# Side-chain substitutions in a nanobody against UPF0250 protein Q91_1753

Target, UPF0250 protein Q91_1753 from Gammaproteobacteria: MTDNPDDQHNALMDYPCEFTIKTMGLSNIEFDVIVVEIVRRHAPDLSENAVSSKFSKSKKYVSVSITLTAQNKQQMDAIYQDLTDCEHVLMSL

Starting nanobody (VHH): EVQLVESGGGVVQPGRSLRLSCAASGFTIDDYSMHWVRQAPGKGLEWIGNIYLDDDTTYNPSLKSLVTISRDDSTNTLYLQMNSLRAEDTAIYYCARSEEKEVLYFPINFDSWGKGTLVTVSS

Predicted structure:
């Protein structure tokens, strides 16, 4: 789902739904491990097949995408709050 | 000192293409999410799109078939390619840098803006 940067509420979600979280951080750390741990606090059944990654062209950064079945808004808000609080997560969308 | 300087604007005929540049100094352009925004005469700001740290781009749905954002890390320059220009594309075009940490789930803020470059589409 593509968002306008000024739109913090772009759609009314009908839970449960499939949602993909994309995060970015430095590639010289185990960034995928960090992000998966955060997501599993709120979605403990997350499979390894739900996780994919991509390096930037310079390879300085890595993005980690996690697809989950989002159960409700409270779950998603908690995940994004923990991602926001994590110093290693440079971007989350 | 962080600076963003747009260039490449001017008068262009409808149907033509134009590439705008945004030269960055005081920071490395690939370390931030970079955005293009425009303001037509008498209108508010309209977001065009961005490029993320991983080089993925996103665009305003109303513009996505007409624009392409890229950057060149060797020259520290952000680009906006615009195609099939129309009179309604007449605007001042700005590049902007997001805050160091960008969370799209919550509102984002731009911490630096250029002065803009004027594009006039006129026959």
């Amino acid at each position: 789902m593509t968002d306008n940067p000024d739109d913090q509420h772009n759609a009314l979600m009908d839970y449960p739904c499939e949602f993909t979280i994309k995060t970015m951080g430095l590639s010289n750390i185990e960034f995928d491990v960090i992000v998966v741990e955060i997501v599993r606090r709120h979605a403990p059944d997350l499979s390894e097949n739900a996780v994919s990654s991509k390096f930037s062209k310079s390879k300085k950064y890595v993005s980690v995408s996690i697809t989950l079945t989002a159960q409700n808004k409270q779950q998603m808000d908690a995940i994004y709050q923990d991602l926001t609080d994590c110093e290693h997560v440079l971007m989350s969308l | 000192e962080v600076q963003l300087v747009e260039s490449g604007g001017g008068v262009v005929q409808p149907g033509r293409s134009l590439r705008l540049s945004c030269a960055a100094s005081g920071f490395t352009i690939d370390d931030y999410s970079m955005h293009w925004v425009r303001q037509a005469p008498g209108k508010g700001l309209e977001w065009i799109g961005n490029i993320y740290l991983d080089d993925d781009t996103t665009y305003n749905p109303s513009l996505k078939s007409l624009v392409t954002i890229s950057r060149d890390d060797s020259t520290n320059t952000l680009y906006l390619q615009m195609n099939s220009l129309r009179a309604e594309d007449t605007a001042i075009y700005y590049c902007a840098r997001s805050e160091e940490k960008e969370v799209l789930y919550f509102p984002i803020n731009f911490d630096s803006w250029g002065k803009g470059t004027l594009v006039t589409v006129s026959s």

The site centred on the target's strands, where M24, Y61, L90, M91 and L93 formed a hydrophobic patch. On one side lay target lysines K22, K54, K57 and K60, and on another a target helix carrying Y80, L83 and T84 ran into a loop at C86. All structures and effects here came from computation, with nothing measured experimentally.

Numbering is sequential along each chain and follows no antibody scheme. Every substitution was made in the binder, on the best version so far, which I call the working design.

## CDR3 and the CDR2 edge

Round 1 tried I108→W, for which we'd expect weaker binding than the starting design's. I108 in CDR3 had no stable contact with the target, and the tryptophan variant could not be placed reliably, so the contacts don't explain the loss. Isoleucine stayed.

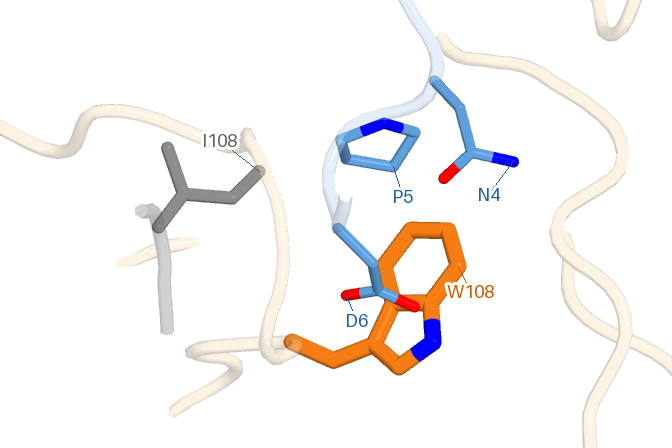
I108→W laid onto the earlier pose near target N4, P5 and D6, with the old side chain gray, the new one orange and target residues blue. Only one of the repeated predictions is pictured each time, with dashes for its possible hydrogen bonds; only those that persist from model to model count as bonds in the text.

Round 2 set D55→E/E100→R against the working design, and the predicted advantage went to the variant. E55 kept the hydrogen bond to the backbone of target K57 and added packing on target S56. E100 had only grazed target L90, whereas R100 packed against target L90 and Y61 and hydrogen-bonded to that tyrosine. Binder D54 also gained a backbone hydrogen bond to target K54. Longer reach may have helped at either position, and both substitutions were carried forward.

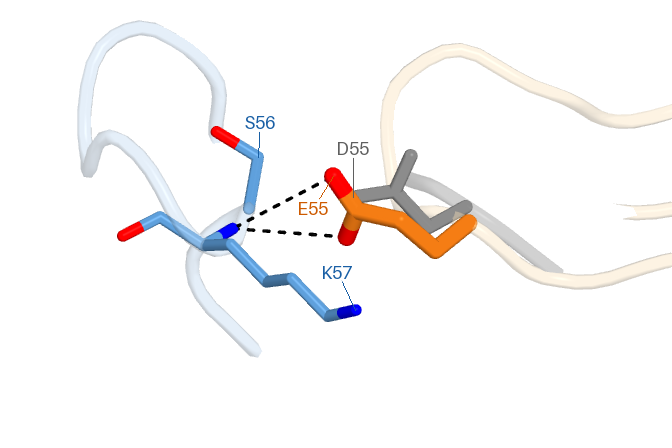
D55→E beside target S56 and K57.

## The helix end and the lysine-rich flank

In round 3, K101→G gave weaker computed binding. K101 had hydrogen-bonded to the backbone of target L83, T84, C86 and V89, where the helix ends. Exposed carbonyls at such a spot generally suit a positive donor. Glycine made a main-chain hydrogen bond with target L90, which apparently could not replace those contacts, so lysine stayed.

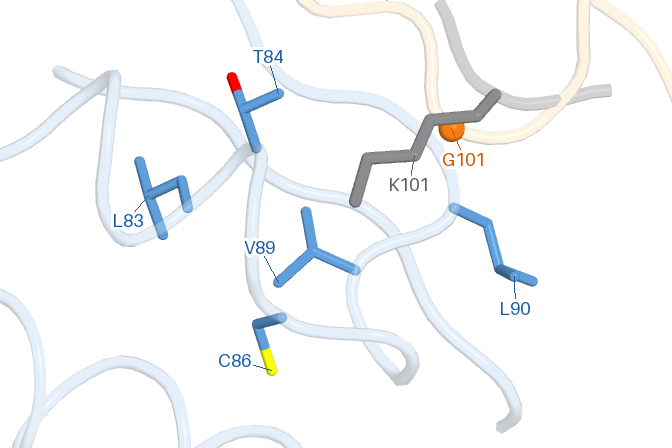
K101→G with target L83, T84, C86, V89 and L90.

For D31→E in round 4, we'd expect binding to be weaker than the working design's. Either acid in CDR1 formed a salt bridge with target K60, but only aspartate also hydrogen-bonded to and packed against target Y61. Binder R100 lost its hold on that tyrosine too. The extra methylene probably spoiled the local fit, and D31 was kept.

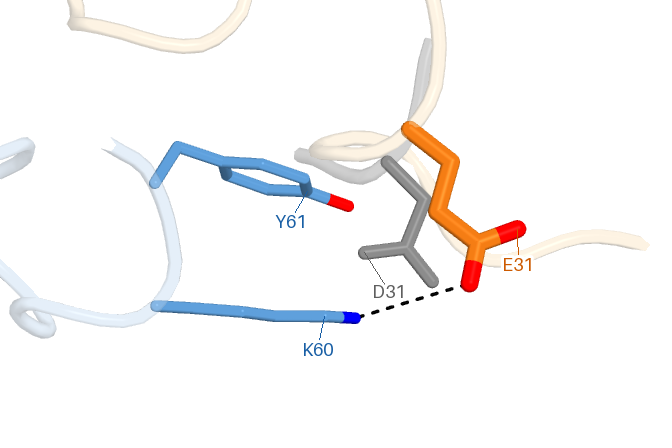
D31→E with target K60 and Y61.

Round 5 compared D56→Q/K101→Y with the working design, which held a large predicted advantage and was retained. D56 had formed salt bridges with target K22 and K54, while K101 had engaged the helix end. The variant had no dependable binding pose. Removing both charges plausibly mattered, but their shares can't be separated.

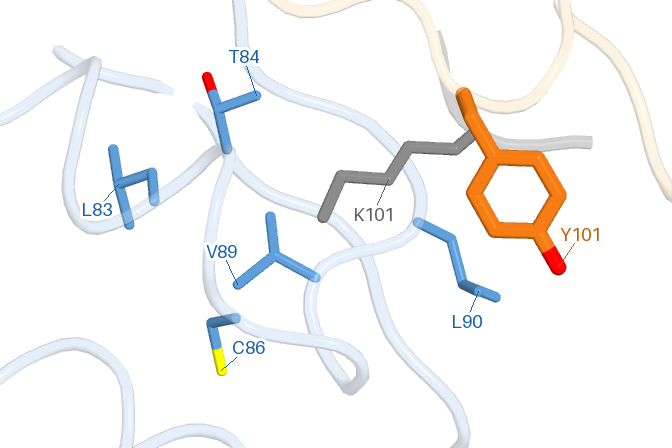
K101→Y with target L83, T84, C86, V89 and L90.

## The helix face

Round 6, Y105→P, was computed to bind more tightly. Y105 had hydrogen-bonded to target N10 and D77 and packed against them and target Y80. Proline made no lasting contact, and binder K101 lost its bond to target L83, so the contacts don't account for the gain. Proline restricts the backbone and may have favored a useful CDR3 shape. It joined the working design.

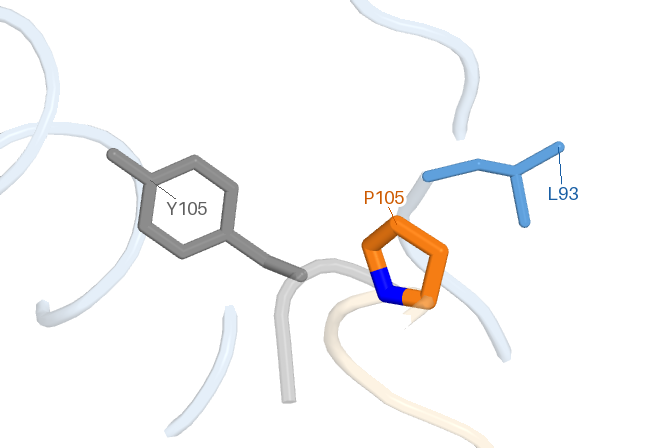
Y105→P near target L93, with the old binder laid onto the new pose.

## The hydrophobic patch and its borders

With Y52→M in round 7, we'd expect binding on par with the working design's. Methionine lay against target M24, M91 and L93 just as tyrosine had, which suggests that this spot needed nonpolar bulk more than a ring or hydroxyl. Y52 remained.

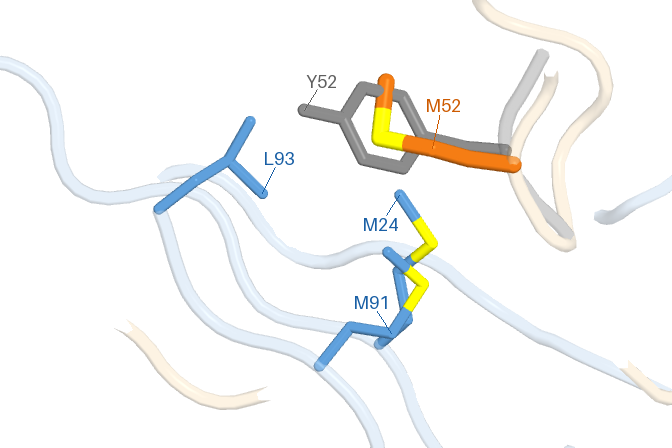
Y52→M with target M24, M91 and L93.

Round 8 put E55→D/K101→L against the working design, and the prediction favored the working design by a wide margin. D55 still bonded to the backbone of target K57 but gave up the packing there and on target S56. L101 rested on target L90, with no side-chain donor for the helix end. Binder E102 also lost its main-chain pairing with target L90 and S92. The lost CDR3 hydrogen bonds were a likely cause, though position 55 may have contributed. Neither substitution was kept.

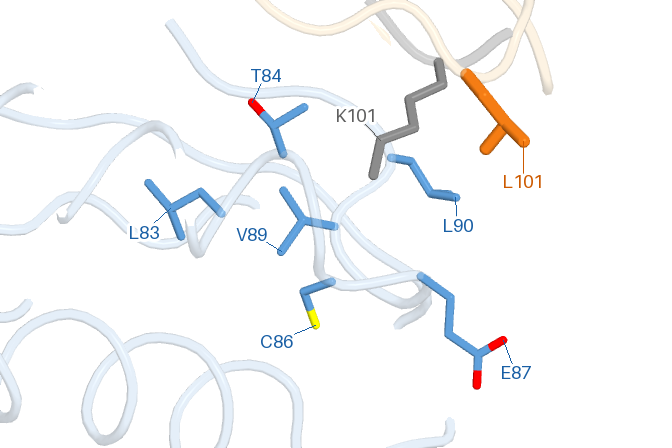
K101→L with target L83, T84, C86, E87, V89 and L90.

In round 9, the computed result for L53→D was far weaker binding. L53 had nestled among target M24, Y61, L90 and M91, and with aspartate no trustworthy pose emerged. Burying a carboxylate among largely nonpolar groups is costly, which probably outweighed any attraction to the target's lysines. Leucine stayed.

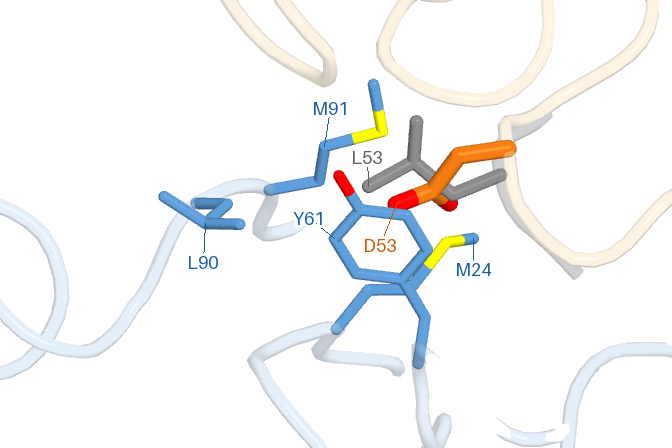
L53→D laid onto the earlier pose, with target M24, Y61, L90 and M91.

For round 10's Y52→M/R100→Y, we'd expect weaker binding than the working design's. M52 again covered target M24, M91 and L93, while Y100 leaned on target L90 and lacked arginine's hydrogen bond and packing with target Y61. Since Y52→M alone had been neutral, position 100 was the likelier cause. The pair was dropped.

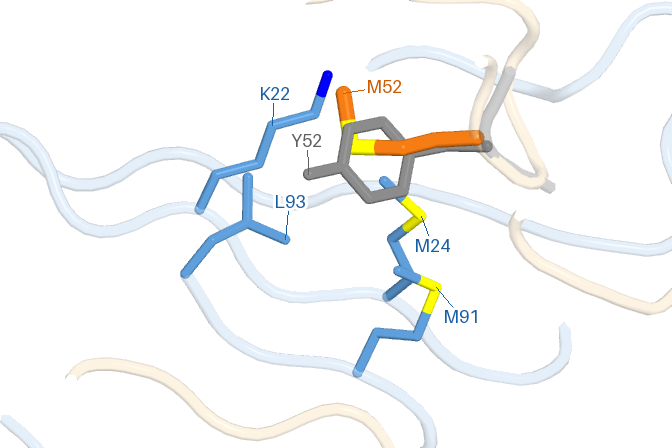
Y52→M with target K22, M24, M91 and L93.

Round 11 was R100→L versus the working design, with the predicted advantage to the working design. Leucine gave up the contacts with target Y61 and only brushed target L90, and the binder shifted on the target. Together with the previous round, this suggested that hydrophobic bulk could not replace arginine's long polar reach. R100 was retained.

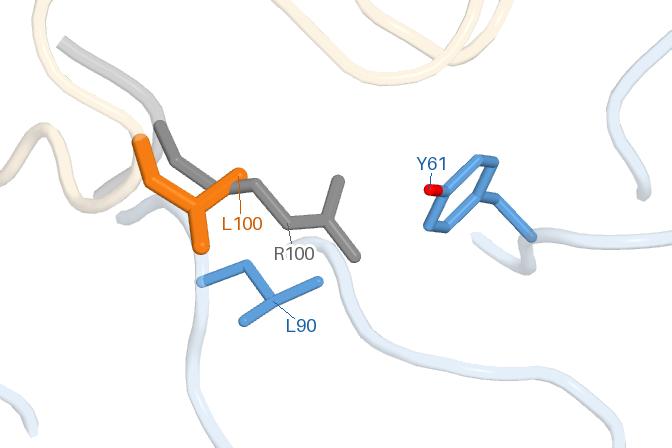
R100→L with target Y61 and L90.

## The CDR1 rim and CDR3 along the helix

Round 12, D30→V/K101→Q, gave weaker computed binding. Position 30 was marginal either way, with aspartate skimming target S58 and Y61 and valine only the latter. Q101 lost the backbone hydrogen bonds to target T84, C86 and V89, keeping just glancing contact with target T84 and L90. A shorter, neutral donor may have been inadequate there, although the valine's effect wasn't isolated. Both were discarded.

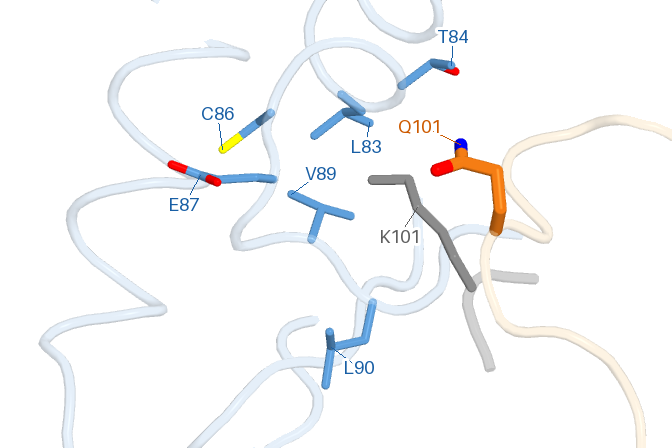
K101→Q with target L83, T84, C86, E87, V89 and L90.

For P105→A in round 13, we'd expect binding to match the working design's. Neither residue held a persistent contact with the target. This made proline's rigidity a less convincing explanation for round 6, where removing the tyrosine may have mattered more. P105 stayed.

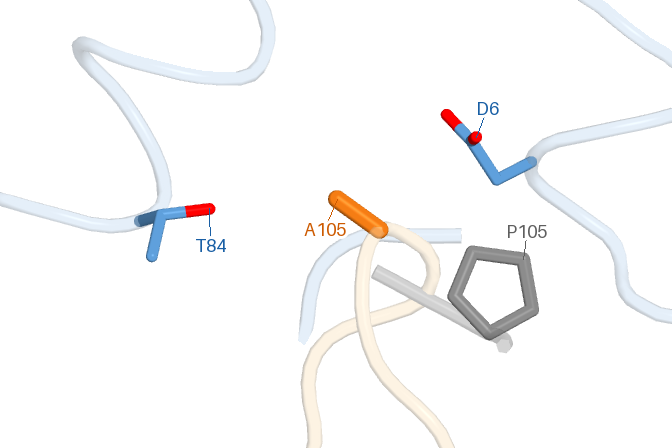
P105→A near target D6 and T84, with the old binder laid onto the new pose.

Round 14 weighed K101→R against the working design, and the variant had the predicted advantage. Arginine preserved the hydrogen bonds to the backbone of target T84, C86 and V89, while its packing moved from target T84 to L90. Elsewhere, binder D30 gained a hydrogen bond to target S58 and a salt bridge with target K60, and binder V103 met target V89, though binder L104 lost its main-chain pairing with target S92. The broad guanidinium group may have satisfied the helix end while letting the other loops settle better. R101 was carried forward.

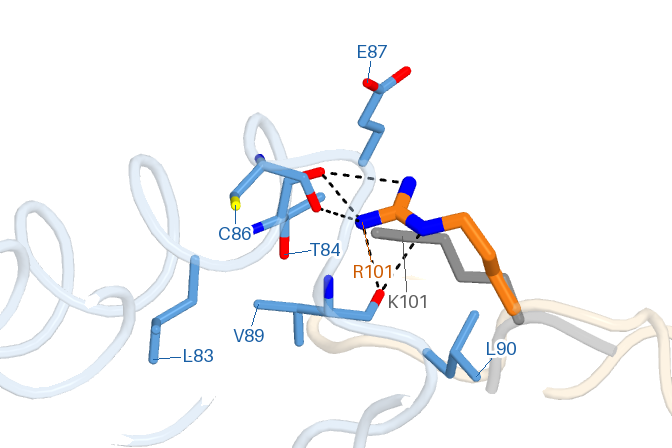
K101→R with target L83, T84, C86, E87, V89 and L90.

In round 15, R101→F was computed to bind far more weakly. Phenylalanine still packed against target L90 but could not donate hydrogen bonds to the helix end. The pose moved, and binder D30 lost target S58 and K60. Packing alone seemed insufficient at this position, so arginine stayed.

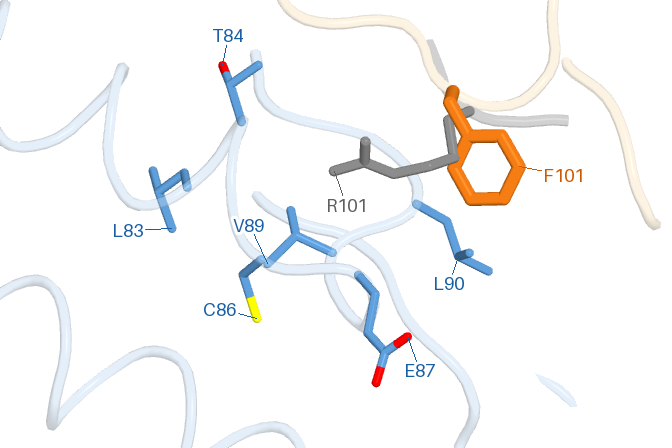
R101→F with target L83, T84, C86, E87, V89 and L90.

## CDR2 at the target's K57 loop

For E55→N in round 16, we'd expect weaker binding than the working design's. Glutamate had lain along target S56 and K57 and bonded to the latter's backbone, whereas asparagine hardly reached that lysine. Binder D54 lost its backbone bond to target K54, and binder D30 lost target S58 and K60. Both length and charge may have mattered, and E55 was kept.

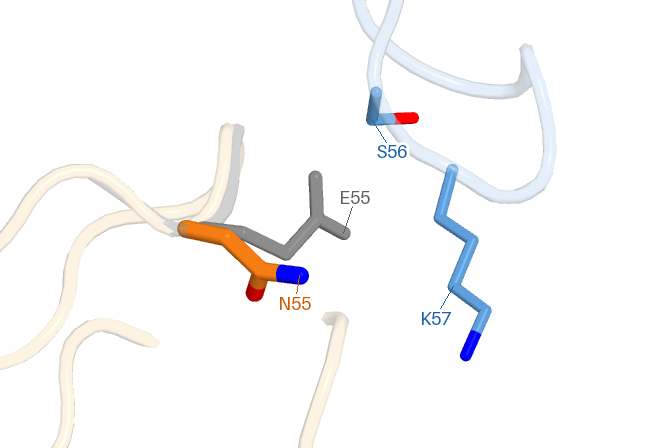
E55→N beside target S56 and K57.

## The interface as a whole

The best design overall came from round 14 and carried D55→E/E100→R/K101→R/Y105→P. Its predicted binding was far better than the start's, and its interface was modelled with confidence.

Final sequence: EVQLVESGGGVVQPGRSLRLSCAASGFTIDDYSMHWVRQAPGKGLEWIGNIYLDEDTTYNPSLKSLVTISRDDSTNTLYLQMNSLRAEDTAIYYCARSERREVLPFPINFDSWGKGTLVTVSS

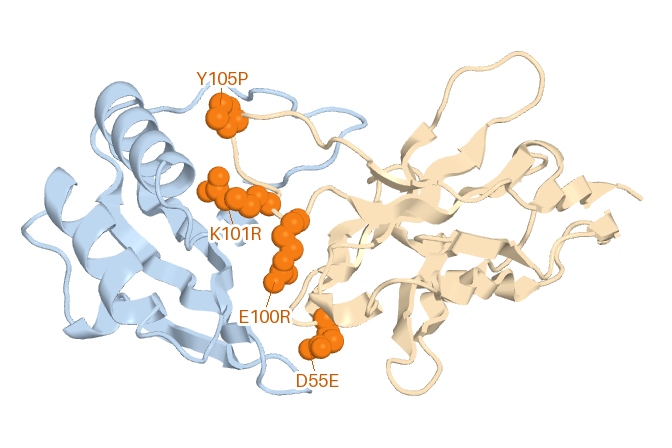
The final complex, with the target pale blue, the binder pale orange and the side chains that differ from the start as orange spheres.

The predictions favor a long, positive donor at binder position 101, facing the backbone of target T84, C86 and V89. Arginine did best and lysine next. Glycine and phenylalanine fared worse, as did the paired substitutions containing tyrosine, leucine or glutamine. Next door, the favored design used R100 to reach target Y61, and the main chain of E102 to pair with target L90 and S92.

On the hydrophobic patch, the predictions favor leucine at binder position 53 and either tyrosine or methionine at 52. Around it, they favor acidic binder residues facing the target's lysines: D30, D31, D54, E55 and D56, with the shorter acid preferred at 31. Binder position 105 needed no contact, and proline or alanine served better than tyrosine. The predictions argue against aspartate at 53, asparagine at 55, hydrophobic replacements at 100 or 101, and tryptophan at 108.